An aspartate on a loop of a cytoplasmic protein from Citricoccus sits amid heavy-chain side chains of our starting antibody Fv. Around it lie the target's N-terminal stretch, a patch of strands and a loop rich in basic residues.

Target sequence: MSQDPTETDGDLYATIFENEKVRVLEYRDTPGTRTHKHHHGDSLMVTLSDFQREITVAGSTRPVPLAANQVQWLPAQDHVGHNVGTTDTHVLFVELK

Starting design: VH: QVQLVQSGAEVKKPGASVKVSCKASGYTSTFIAIHWVRQAPGQGLEWIGKIMPYYDKTHFNQKFEDRATLTVDRSTSTVYMELSSLRSEDTAVYYCAKRSLTQFGYWGQGTTVTVSS VL: DIQMTQSPSSLSASVGDRVTITCRTSGNIDDALAWYQQKPGKAPKLLIYNADNLEDAVPSRFSGSGSGTDYTLTISSLQPEDFATYYCQHLFSEPYTFGGGTKVEIK

Computed backbone of the complex, before any changes:
Amino acid sequence: MSQDPTETDGDLYATIFENEKVRVLEYRDTPGTRTHKHHHGDSLMVTLSDFQREITVAGSTRPVPLAANQVQWLPAQDHVGHNVGTTDTHVLFVELK
Amino acid sequence: QVQLVQSGAEVKKPGASVKVSCKASGYTSTFIAIHWVRQAPGQGLEWIGKIMPYYDKTHFNQKFEDRATLTVDRSTSTVYMELSSLRSEDTAVYYCAKRSLTQFGYWGQGTTVTVSS
Amino acid sequence: DIQMTQSPSSLSASVGDRVTITCRTSGNIDDALAWYQQKPGKAPKLLIYNADNLEDAVPSRFSGSGSGTDYTLTISSLQPEDFATYYCQHLFSEPYTFGGGTKVEIK
């Protein structure tokens, strides 16, 4: 199992809130940024910017273009993220404990 | 085109402090994180720590926690690394670096700090 | 802390030689490994990211391989401009430690 994103990509991910029920991670990057492979638990992903990313899961890469102010369920997974667009990525992950 | 431009060489006595600056040049003034790495003469590279200006967070290699301080001036897009209680073994070239992809693809030109009595 | 053992510490080679440099880690770093080239008086230059991905504009004679705790940088046919010191680094967890370096010298 891959390591926590605050360990693998601690210059991009920050814990901004945590209690017994949730941990909220804030993620920011700039065009061209690529993460290491890391593990997300089940979470709500809340977009705060428009972006175009590619997400790689188990060697398969797919495009993820999203607009700001969207909420999506992210099931637990290991992935690599890559900002392939022209705008910054800004996302919150509300992880369920 | 993003470049990291560092302040000039410093000569210090043991026990003094040094403050090295690192300014992003170009149109991107936003710092997600800036890392600092040093290299003593004839030696390898050593990660000192990082600053994440949006979160007012700094993390250090434990070796430097007691003596290193990282700060940012957002208005000038400049990060500062201060190392106090200098010793002769702190003589090194100090680099700032930034992630371009997964690893450090942008590096400052380096700042030579010489500590001698 | 994850320790990086890089070998050899130095080697002598001729133009055209195949050169391999290894980096062994004290724990699994899940391919979070970079290779850098550094020439005297210059900042390090990123060659390889994520263990086996070539940085843009880096010649194809450079390649990275390995997984887990064992990683290799290969230069398939050494050129005059490749005489330099090479470093591995992990970015799996802080502190982001570097290998001790491999100085590649002309024979």

Nothing here is measured in the laboratory: structures and binding effects alike are computational predictions. Binder residues are marked HC (heavy chain) or LC (light chain), and unmarked residues belong to the target. Numbering runs sequentially along each chain.

That aspartate is Asp11. At the start it forms a salt bridge with HC Arg99, hydrogen-bonds to HC His35 and rests against HC Ala33 and HC Met52. Elsewhere, HC Tyr55 lies over the strands, both chains meet His36, and LC Asp30 pairs with Lys37.

Trial 1 swaps in LC N50R and LC L91M, and the design ends up a weaker predicted binder than the start. LC Asn50 in CDR-L2 only grazes Arg34 and His36, while LC Leu91 in CDR-L3 rests against His36. The variant cannot be placed reliably, so its contacts are unknown. An arginine near Arg34 might be repelled, but either change could be responsible. The start remains the running best.

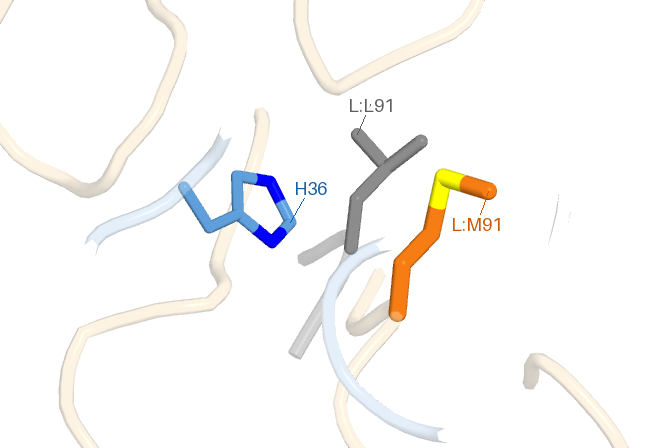
LC L91M beside target His36, with the old side chain gray, the new one orange and the target blue. Only one of the repeated predictions is pictured each time, with dashes for its possible hydrogen bonds; only those that persist from model to model count as bonds in the text.

In trial 2, the variant with LC L91D and LC F92Y is predicted to perform better against the target than the running best. LC Asp91 keeps the leucine's contact with His36 and adds a hydrogen bond, as suits a carboxylate facing an imidazole. Next door, LC Tyr92 still lies against Gln3, now hydrogen-bonds to it through the binder's backbone, and reaches Thr8. Both changes plausibly help, and both carry forward.

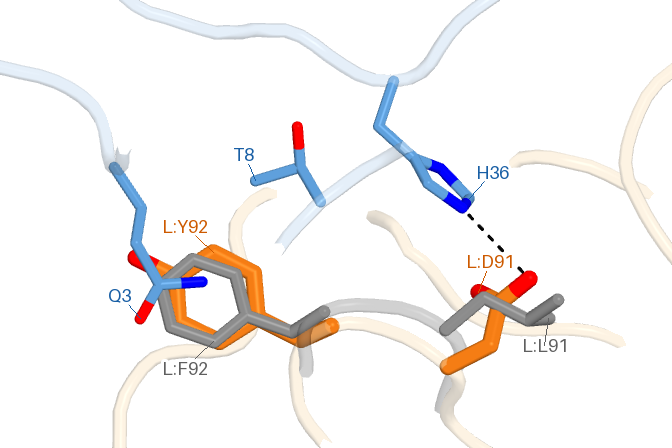
LC F92Y and LC L91D with target Gln3, Thr8 and His36.

Trial 3 pairs HC F31D with HC R99H, which I'd call a heavy loser for predicted binding. In the running best, HC Phe31 in CDR-H1 leans on Arg28, and HC Arg99 in CDR-H3 forms a salt bridge with Asp11. No dependable pose emerges for the variant. Histidine is shorter than arginine and mostly uncharged, so it probably serves Asp11 poorly, though losing the phenyl ring may also matter.

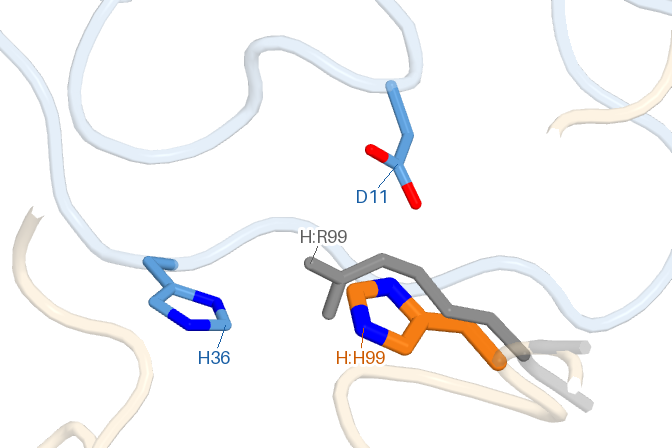
HC R99H with target Asp11 and His36.

Swap in HC K50R for trial 4, and the design ends up a stronger predicted binder. The lysine in CDR-H2 forms a salt bridge with Asp11, whereas the arginine lies against Asp11 and hydrogen-bonds to the backbone of Gly10. HC His35 and HC Met52 also settle against Asp11. Since the charge is unchanged, the benefit likely comes from how the broader guanidinium group fits this loop. The change is kept.

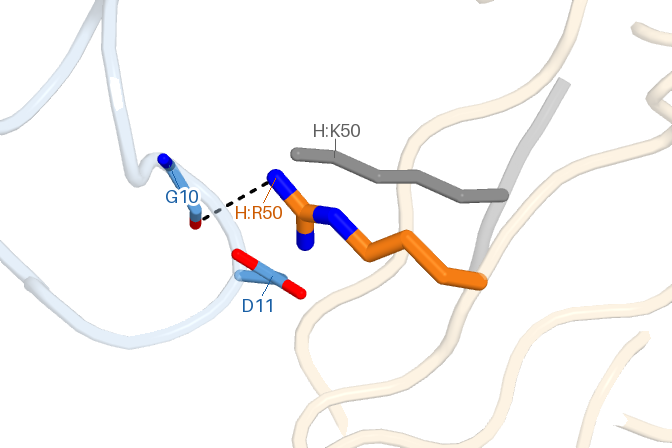
HC K50R with target Gly10 and Asp11.

In trial 5, the variant with HC R99K and LC E94R performs better than the running best in the predictions. HC Lys99 merely touches Asp11, giving up the arginine's salt bridges to Asp9 and Asp11. In CDR-L3, however, a glutamate that hardly reaches Asp11 becomes an arginine that forms a salt bridge with Glu7 and hydrogen-bonds to the Thr6 backbone. Reversing a negative charge beside this acidic stretch makes chemical sense. Still, the pose shifts and HC Arg50 gains a salt bridge to Asp11, so credit is hard to assign. Both changes carry forward.

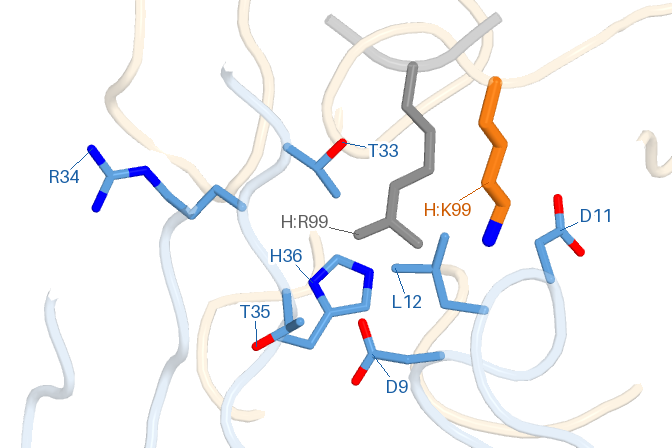
HC R99K with target residues including Asp9, Asp11, Leu12 and Arg34.

Trial 6 combines LC D91Y and LC R94H, and I'd call it a large loss for predicted binding. LC Tyr91 still touches His36 but lacks the aspartate's hydrogen bond. LC His94 hydrogen-bonds to Glu7, yet loses the salt bridge and the link to Thr6. Staying in contact is apparently no substitute for matching a partner's chemistry.

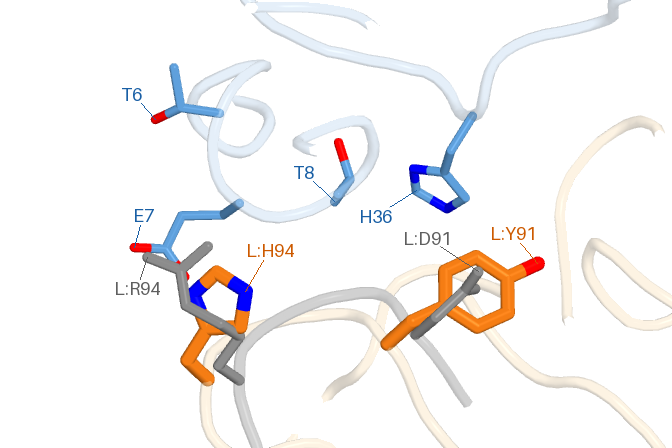
LC R94H and LC D91Y with target Thr6, Glu7, Thr8 and His36.

Swap in HC R50G and LC Y96L for trial 7, and predicted binding ends up far weaker. Glycine has no side chain to cover Gly10 or pair with Asp11, and it makes no lasting contact. LC Leu96 likewise loses the tyrosine's faint touch on Glu7. The missing arginine looks like the greater cost, although the trial does not separate the two.

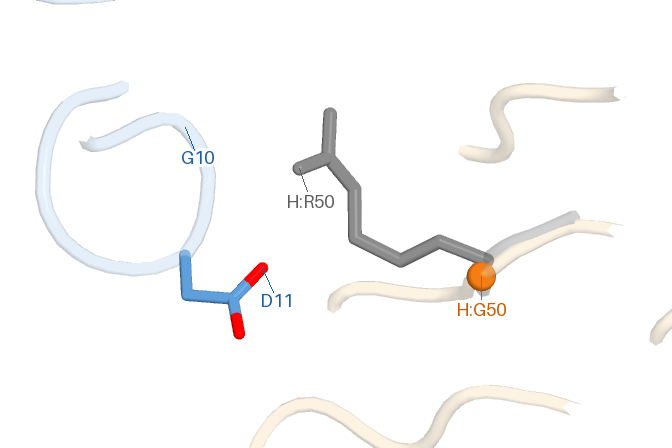
HC R50G with target Gly10 and Asp11.

In trial 8, the variant with HC A33G and HC R50Y is computed to perform far worse than the running best. HC Tyr50 covers Gly10 and Asp11 and hydrogen-bonds to the Gly10 backbone, but it cannot form a salt bridge. In CDR-H1, removing the alanine's methyl group leaves HC Gly33 scarcely reaching Asp11. The pose also moves, perhaps because Asp11 loses both a countercharge and a snug neighbor.

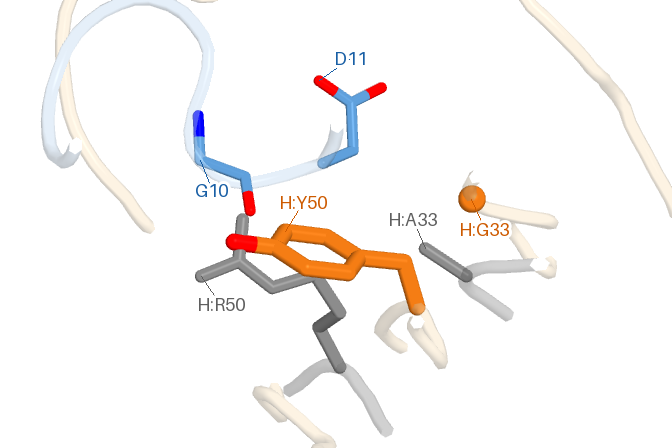
HC R50Y and HC A33G with target Gly10 and Asp11.

Trial 9 makes HC L101E, which I'd call neutral for predicted binding. This CDR-H3 leucine lies against Gly32 and Thr33, with a backbone-to-backbone hydrogen bond to Arg34. Glutamate keeps that bond and the Gly32 contact, trading Thr33 for a salt bridge to Arg34. The new pairing may only repay the lost packing and the cost of stripping water from the charges. The leucine stays.

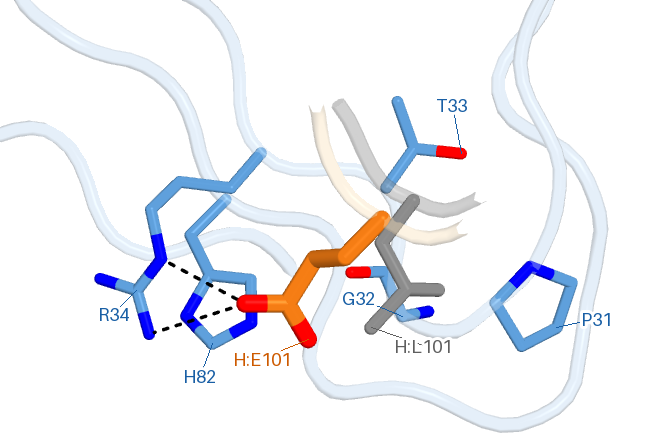
HC L101E with target residues including Gly32, Thr33 and Arg34.

Swap in HC Y54L and LC R94K for trial 10, and the design is expected to bind much like the running best. HC Leu54 in CDR-H2 rests on Arg28, which the tyrosine only brushes. LC Lys94 reproduces the arginine's bonds to Thr6 and Glu7, suggesting that either cation can serve there. Neither change is carried forward from this trial.

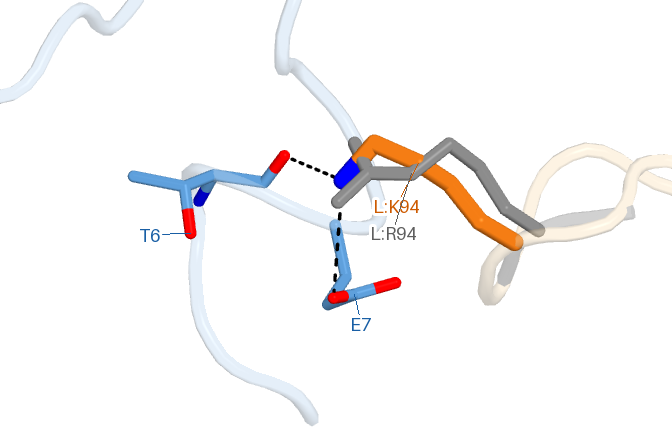
LC R94K with target Thr6 and Glu7.

In trial 11, the variant with HC Y55N and LC S93N is predicted to perform far worse than the running best. HC Tyr55 in CDR-H2 spreads across Ala14, Ile16 and Glu26 and hydrogen-bonds to Glu26, whereas LC Ser93 only skims Gln3 and Glu7. The variant has no trustworthy pose to inspect, but a small asparagine seems unlikely to cover the strands as the ring does.

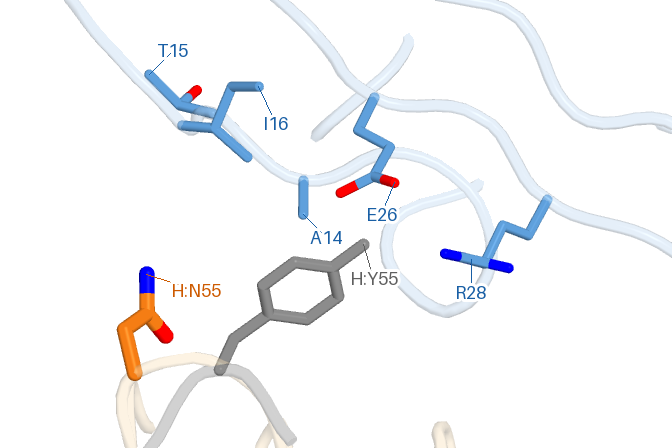
HC Y55N with target residues including Ala14, Ile16 and Glu26.

Trial 12 brings HC Y55H and LC Y92N, and I'd call the pair a loser for predicted binding. HC His55 retains the Ala14 contact and the hydrogen bond to Glu26, but no longer packs against Ile16 or Glu26. LC Asn92 exchanges packing with Gln3 and Thr8 for a hydrogen bond to Gln3. Both positions lose surface coverage, which hydrogen bonds seem unable to replace.

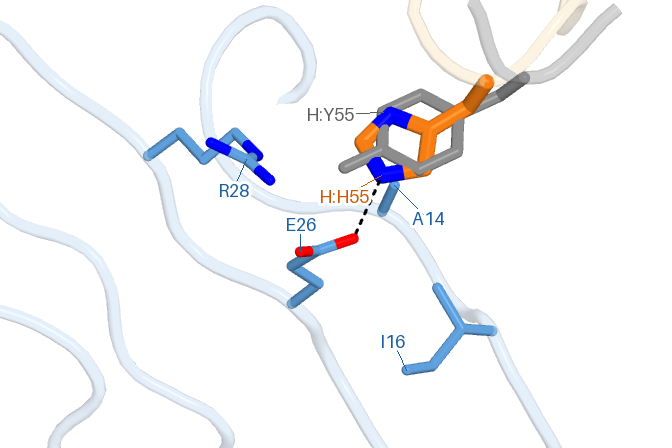
HC Y55H with target Ala14, Ile16, Glu26 and Arg28.

Swap in HC K99R and LC R94K for trial 13, and predicted binding ends up stronger. Where HC Lys99 only touches Asp11, the restored arginine also forms a salt bridge with Asp9, meets Leu12 and hydrogen-bonds to the Arg34 backbone. LC Lys94 loses the bond to Thr6 but holds Glu7. Given the neutral result of trial 10, HC Arg99 is the likelier source of the gain, though neither change is tested alone. Both enter the running best.

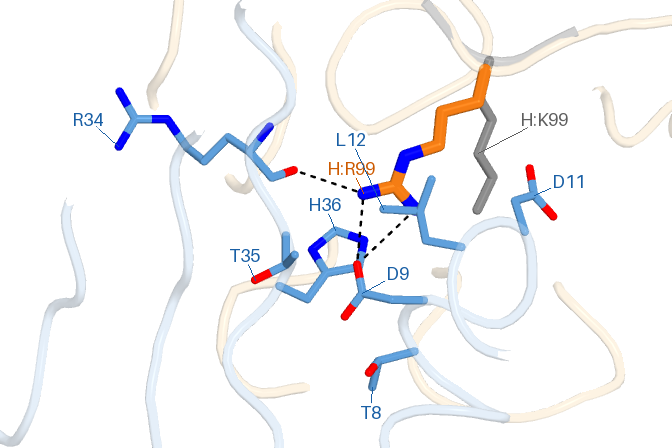
HC K99R with target residues including Asp9, Asp11, Leu12 and Arg34.

In trial 14, the HC Y55I variant is modelled to perform worse than the running best. Isoleucine hardly reaches Ala14 and Glu26, and both the Ile16 contact and the hydrogen bond disappear. This single change isolates the position: hydrophobicity alone appears insufficient without the tyrosine's reach, flat face and hydroxyl.

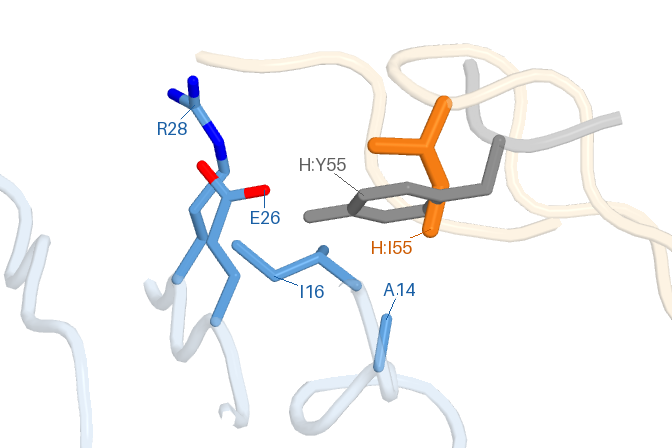
HC Y55I with target Ala14, Ile16, Glu26 and Arg28.

Trial 15 joins HC R50F with LC N53T, which I'd call a large setback for predicted binding. HC Phe50 lies against Gly10 and Asp11 but offers the carboxylate no countercharge. In CDR-L2, LC Thr53 loses only a marginal contact with Arg34. As with tyrosine in trial 8, an aromatic ring seems a poor replacement for the cation.

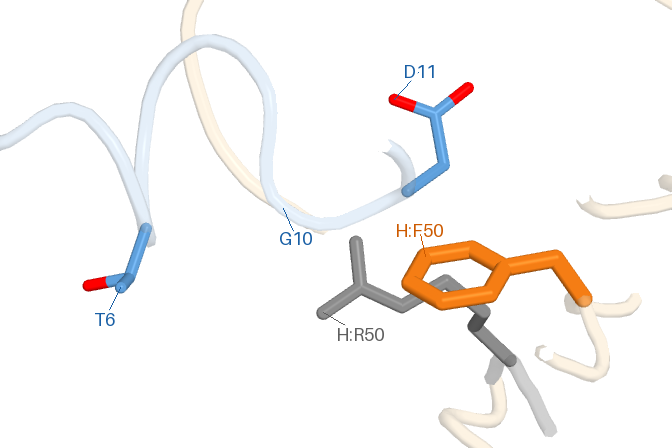
HC R50F with target Thr6, Gly10 and Asp11.

Swap in LC D30M and LC D31S for trial 16, and the design ends up a far weaker predicted binder. LC Asp30 in CDR-L1 hydrogen-bonds to Ser2 and forms a salt bridge with Lys37, while methionine simply rests against Ser2. LC Ser31 loses a slight touch on His36. Removing negative charge beside this basic loop is the probable cost.

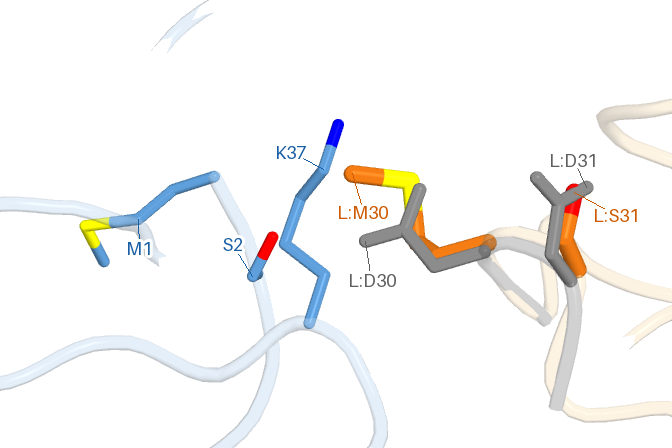
LC D30M and LC D31S with target Met1, Ser2 and Lys37.

In trial 17, the variant with LC D30F and LC S93G is predicted to perform far worse than the running best. LC Phe30 touches Lys37, but the salt bridge and the bond to Ser2 are gone. LC Gly93 remains marginal to the interface, though it may loosen CDR-L3. HC Arg99 also rearranges, pairing with Asp11 and releasing Asp9, Leu12 and Arg34. The loss of LC Asp30, shared with trial 16, is the leading suspect.

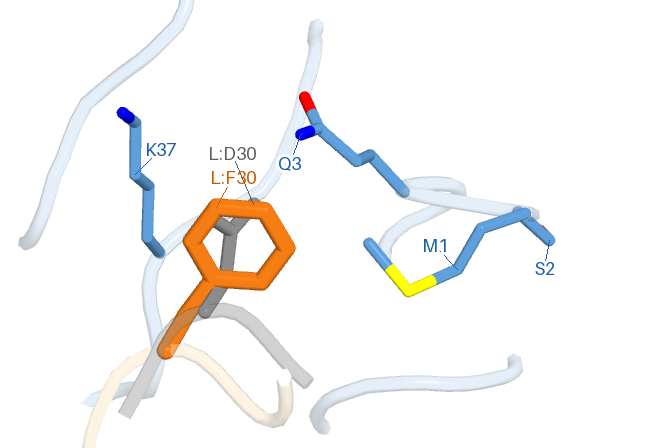
LC D30F with target Met1, Ser2, Gln3 and Lys37.

The best design overall comes from trial 13. It carries HC K50R, LC L91D, LC F92Y and LC E94K, with HC Arg99 back as it began. It is predicted to bind far better than the start, and its interface is modelled with confidence.

Final design: VH: QVQLVQSGAEVKKPGASVKVSCKASGYTSTFIAIHWVRQAPGQGLEWIGRIMPYYDKTHFNQKFEDRATLTVDRSTSTVYMELSSLRSEDTAVYYCAKRSLTQFGYWGQGTTVTVSS VL: DIQMTQSPSSLSASVGDRVTITCRTSGNIDDALAWYQQKPGKAPKLLIYNADNLEDAVPSRFSGSGSGTDYTLTISSLQPEDFATYYCQHDYSKPYTFGGGTKVEIK

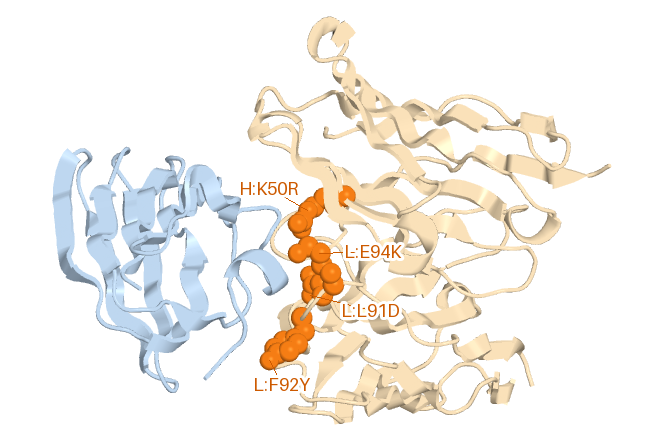
The whole final complex, with the target pale blue, the binder pale orange and side chains that differ from the start as orange spheres.

For this target, the predictions favor positive charge along the acidic stretch from Glu7 to Asp11. That means arginine at HC 50 facing Gly10 and Asp11, arginine at HC 99 reaching Asp9 and the Arg34 backbone, and lysine or arginine at LC 94 facing Glu7. Opposite His36 and Lys37 they favor acidic residues, with aspartate at LC 91 and LC 30. Tyrosine suits HC 55, where it covers the strands and bonds to Glu26, and appears to suit LC 92 against Gln3. The preferences at HC 50 and HC 55 have support from single changes, while the rest are inferred from pairs.

The predictions argue against glycine or aromatic rings at HC 50, histidine in place of the cations at HC 99 and LC 94, smaller side chains at HC 55, and hydrophobic or aromatic replacements for the two aspartates. An extra salt bridge, as at HC 101, need not help, so the favored binder matches the target's charges while keeping its packing intact.